The target was the small heat shock protein (sHSP) domain of the mitochondrial 22 kDa heat shock protein from pea, Pisum sativum. The site ran along a β-sheet edge and its neighbouring loops.

Target sequence: VLSAASRRGWDARETEDALFLRLDMPGLGKEDVKISVEQNTLTIKGEEGAKESEEKEKSGRRFSSRIDLPEKLYKIDVIKAEMKNGVLKVTVPKMKEEERNNVINVKVD

Starting minibinder, 81 residues: SEEEKKRIYEVIEEFIRENYEYLEKLPKYPEIELPPEYKRRLGIEEDVVVKMKRIERKGGPPIFEVNSILFNYEEEGSNHQ

The binder's third strand paired with the target's strand from Ser64 to Asp68. Beside it lay a nonpolar patch around target Trp10 and Ile67, bordered by charged residues. All structures and binding changes here came from computational prediction, not measurement.

Trial 1, V48Q+I69V, gave a poorer predicted binder than the starting design, the first parent. Binder Val48, in strand 2, had no steady contact, while Ile69 in strand 3 paired backbones with target Asp68 and packed against it. The variant could not be placed reliably, so neither swap could be singled out.

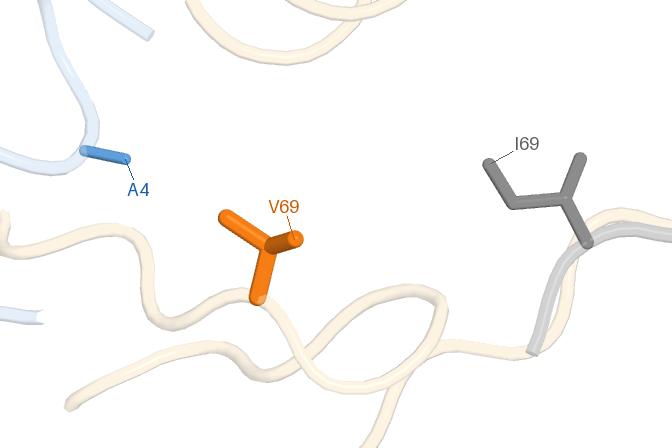
I69V near target Ala4, with the old binder overlaid on the new pose (old side chain gray, new orange, target residues blue). Each close-up shows one of several predicted models, with close polar atoms joined by dashes; the text counts only contacts that most of the models share.

Trial 2, G77Q, left predicted binding unchanged. The binder's loop glycine had no steady partner, and glutamine only grazed target Gly60 and Arg61. Contacts elsewhere came and went, and the swap was dropped.

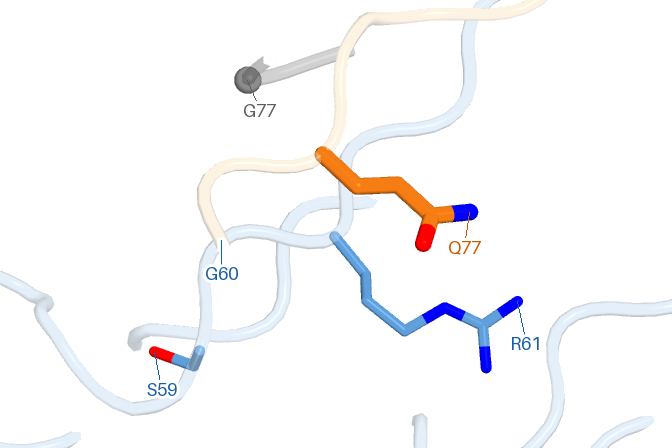
G77Q beside target Ser59, Gly60 and Arg61.

In trial 3, K5E+Y73W, predicted binding stayed about level. Binder Lys5, in helix 1, had hydrogen-bonded to target Gln39 and Thr41 and formed a salt bridge with Asp68. In a different pose, the glutamate met target Lys45 and Ser64. Binder loop residue 73 traded backbone pairing with target Ser64 for packing against Arg8 and Arg61 through Phe63. The parent stayed.

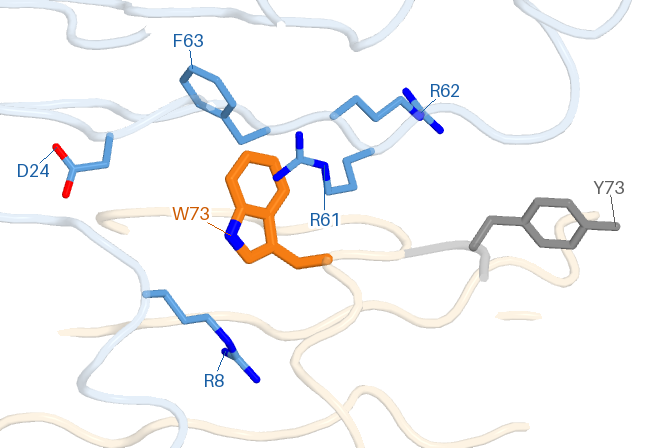
Y73W with target Arg8, Arg61, Arg62 and Phe63, the old binder overlaid on the new pose.

Trial 4, N72D, made no clear difference to predicted binding. In the binder's loop, Asn72 had rested on target Trp10 and hydrogen-bonded to Ser65. The new pose was too uncertain to interpret, and the swap was not kept.

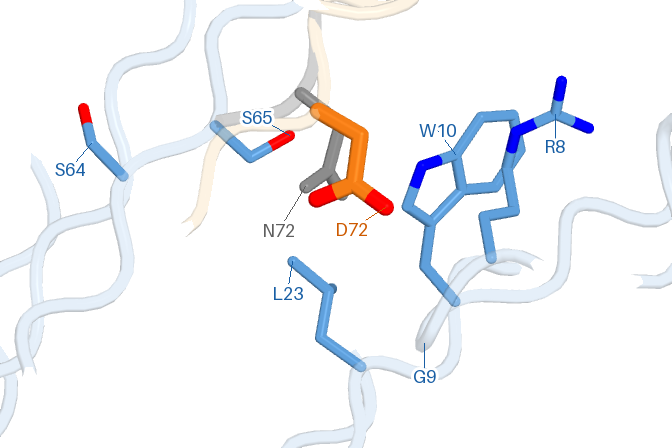
N72D among target Trp10, Ser64 and Ser65.

Trial 5, K5Y+N67I+L70F, roughly matched the parent in predicted binding and was set aside. The binder sat differently: its residue 5 moved to target Ser64, its residue 67 from target Glu14 and Tyr74 to Trp10, Ser65 and Arg66, and its residue 70 from the nonpolar patch to target Gly9 and Phe63.

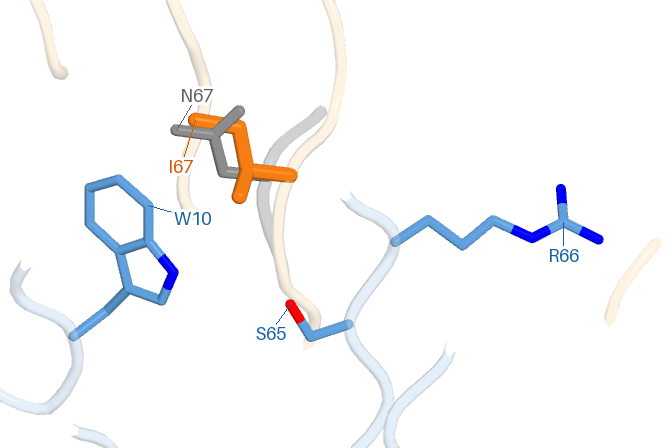
N67I with target Trp10, Ser65 and Arg66, the old binder overlaid on the new pose.

With D47P+N67L in trial 6, predicted binding was again unchanged. The swaps removed the binder loop carboxylate that paired with target Arg8 and the strand 3 amide that hydrogen-bonded to target Glu14. No dependable pose emerged, and the parent stayed.

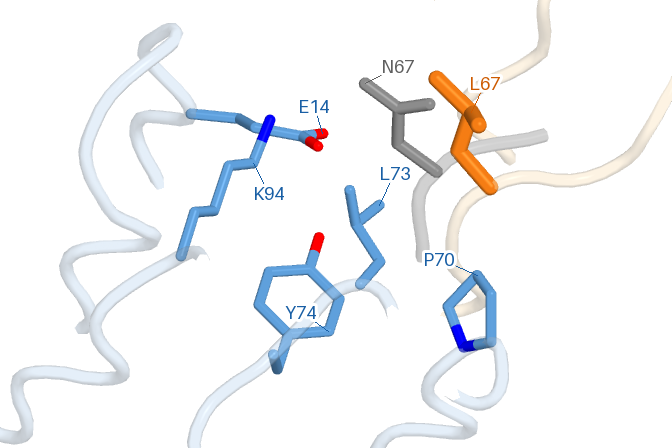
N67L near target Glu14, Tyr74 and Lys94.

Trial 7, E31S+N67D+S68A, improved the modelled interface greatly and became the parent. Binder Asp67 kept the backbone hydrogen bond to target Tyr74 and added packing on Leu73 and a salt bridge with Lys94, despite lying near the like-charged Glu14. In strand 1, binder residue 31 lost its salt bridge to target Arg7. Binder Ala68, like the serine, only brushed a largely nonpolar surface, which may suit a methyl better than a hydroxyl. Binder Tyr29 also gained contacts with target Glu14 through Glu16. No single swap could be credited.

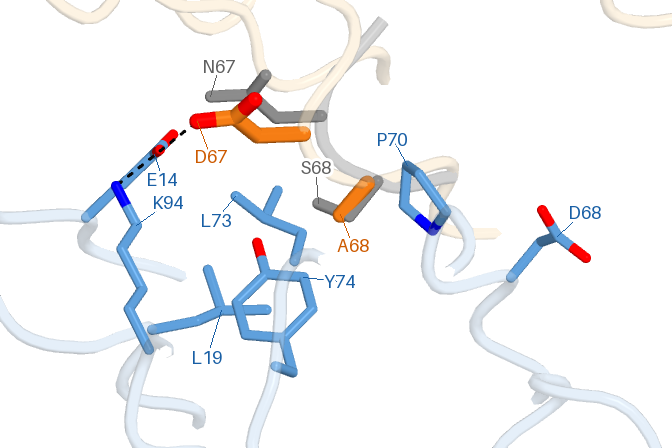
N67D and S68A with target Glu14, Leu19, Leu73, Tyr74 and Lys94.

Trial 8, Y9V+I69H+E75L, reduced predicted binding sharply and was discarded. Binder Tyr9 in helix 1 and Ile69 had both engaged target Asp68, while binder loop residue Glu75 paired with target Arg61 and lay against Phe63. Disturbing both ends of the paired strand may have been too much, but the variant had no reliable pose to confirm this.

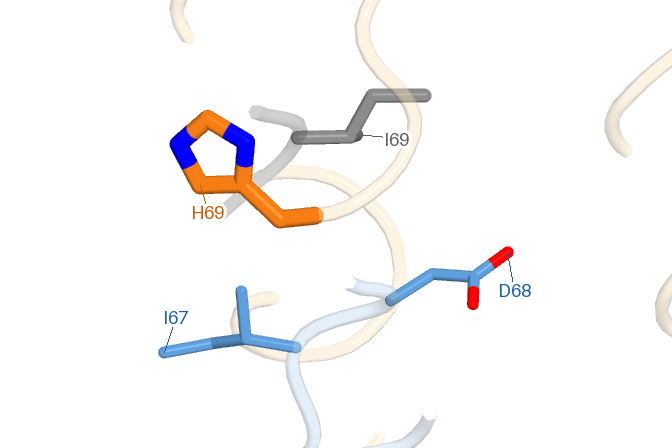
I69H beside target Ile67 and Asp68.

Trial 9, I32M+L70W, produced an equivalent predicted binder. Binder Leu70 had packed against target Trp10 and Ile67; tryptophan kept both, reached Leu21 and Leu23 among others, and hydrogen-bonded to Ser65. Binder Met32, in strand 1, settled on target Leu2. The patch apparently accepted extra bulk without rewarding it, and the parent stayed.

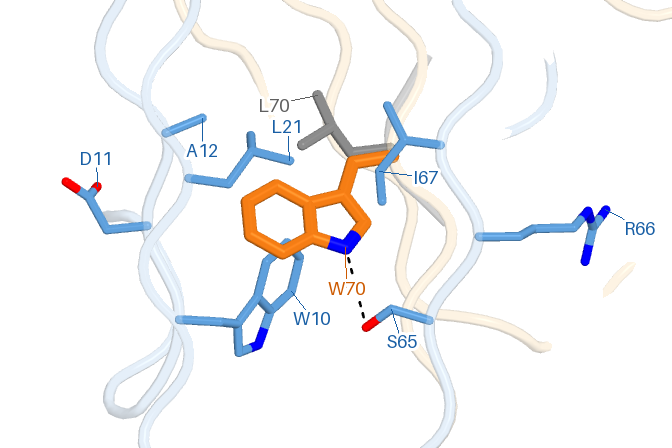
L70W among target Trp10, Leu21, Ser65 and Ile67.

In trial 10, F71M, the modelled interface deteriorated. This strand 3 position still paired backbones with target Arg66 but no longer packed against it, and binder Glu46 lost its salt bridge to the same arginine. The flat ring probably supported the arginine better than a flexible methionine could, and phenylalanine was retained.

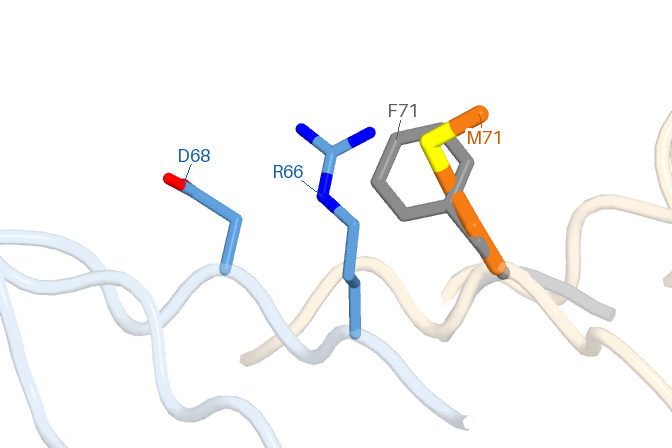
F71M beside target Arg66 and Asp68.

Trial 11, Y22E+K51L+D67L, left predicted binding about the same and was not carried forward. Binder Glu22, in helix 1, added hydrogen bonds to the target's N-terminal backbone, while binder residue 51, in strand 2, lost its packing on target Glu14. Binder Leu67 kept the bond to target Tyr74 but not the Lys94 salt bridge, suggesting that the bridge was dispensable or its loss was offset.

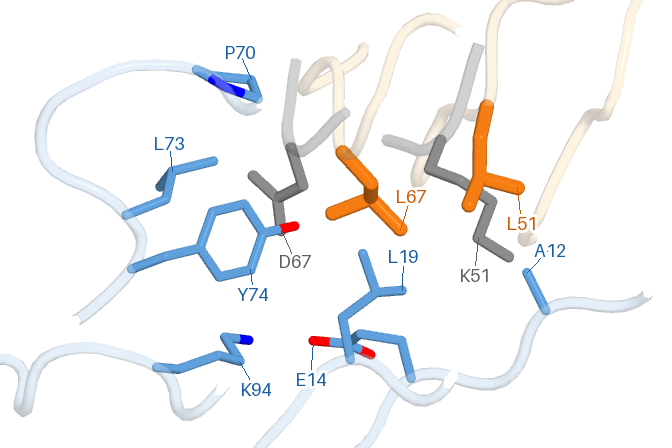
D67L and K51L with target Ala12, Glu14, Leu19, Tyr74 and Lys94.

Trial 12, Y73L, gave a slightly better predicted binder and a new parent. The tyrosine had spread across target Trp10, Leu23, Phe63 and their neighbours, hydrogen-bonding to the Asp24 backbone. Leucine lay against just Trp10 and Ile67. Its smaller size may have let the loop settle, since binder Asn72 gained a backbone hydrogen bond to target Ser65 and binder Glu76 reached target Arg62.

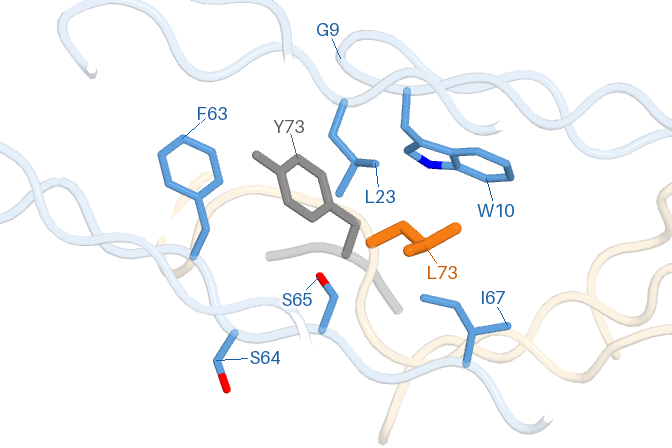
Y73L among target Trp10, Leu23, Phe63 and Ile67.

With E2L+S31E in trial 13, predicted binding improved, and both swaps entered the parent. Binder residue 2, in helix 1, had no steady contact before or after. Binder Ser31 had paired backbones with target Ala5; the restored glutamate formed a salt bridge with Arg8 and leaned on Trp10. That charge pairing was a plausible cause, although it was not tested alone.

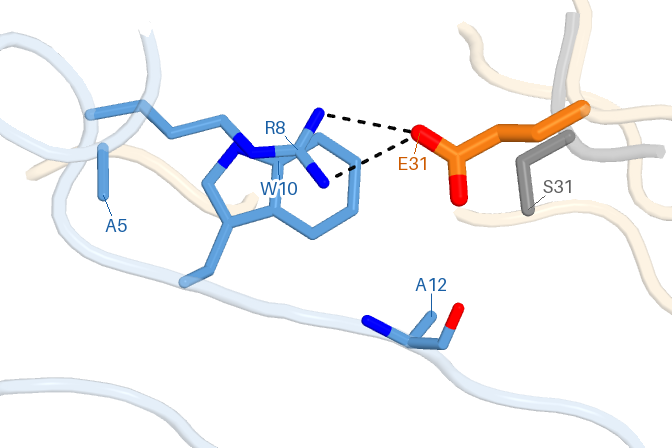
S31E with target Ala5, Arg8 and Trp10.

Trial 14, L70R, made a far poorer predicted binder and was rejected. Leucine had packed against target Ile67. Arginine touched both Ile67 and Trp10, but the pose shifted, and binder Lys28 and Tyr29 lost bonds to target Glu16. The likely cost was placing a charge in a nonpolar patch that had tolerated tryptophan.

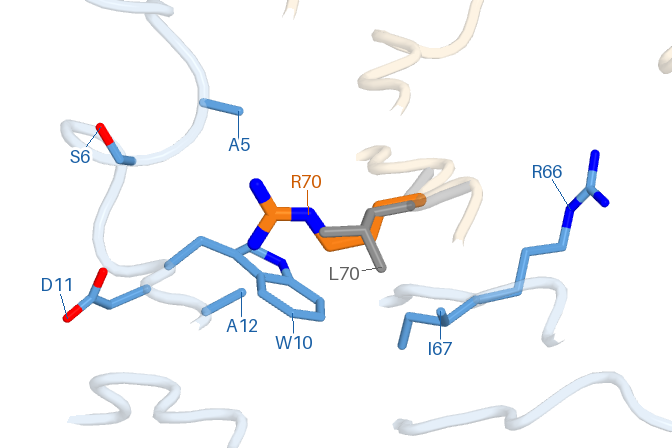
L70R among target Trp10, Ala12 and Ile67.

Trial 15, K51L+N72D+L73Y, reduced predicted binding, so the parent stayed. Binder Leu51 could not keep lysine's hydrogen bond to the target Ala12 backbone, and binder Asp72 lost the backbone bond to target Ser65. Binder Tyr73 regained its broad contacts while Glu74 and Glu75 lost packing. This fitted the earlier slight preference for leucine, though any of the swaps could have contributed.

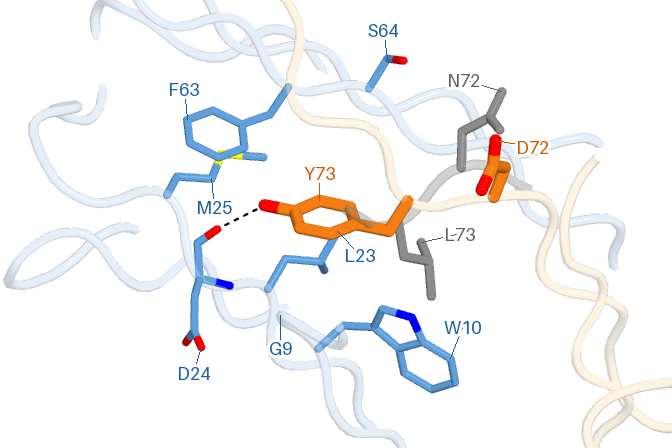
L73Y and N72D with target Trp10, Leu23, Asp24, Phe63 and Ser64.

The best design came from trial 13 and carried E2L+N67D+S68A+Y73L relative to the start. It was a far better predicted binder, with a confidently modelled interface.

Final sequence: SLEEKKRIYEVIEEFIRENYEYLEKLPKYPEIELPPEYKRRLGIEEDVVVKMKRIERKGGPPIFEVDAILFNLEEEGSNHQ

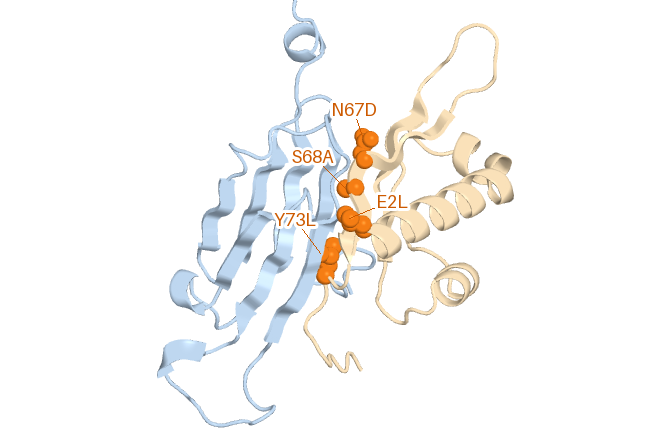
The final complex, with the target pale blue, the binder pale orange and side chains that differ from the start as orange spheres.

The predictions favored a binder that extended the target's sheet, with binder Ile69, Phe71, Asn72 and Glu76 making backbone hydrogen bonds to target Asp68, Arg66, Ser65 and Arg62, respectively. Along that stretch they favored a nonpolar side chain at binder position 70 against target Ile67, an aromatic ring at 71 against target Arg66 and, slightly, leucine over tyrosine at 73 against target Trp10.

Around this core, binder glutamates 31, 46, 75 and 76 met target arginines, and binder Tyr29 lay along target Glu14 through Glu16. Binder Asp67 and Ala68 arrived with the largest predicted gain, though neither was shown to be essential. The predictions argued against arginine at binder position 70 and losing the ring at 71, and less certainly against replacing Ile69, which was only changed alongside other residues. Larger side chains that touched more of the target were not enough to improve predicted binding.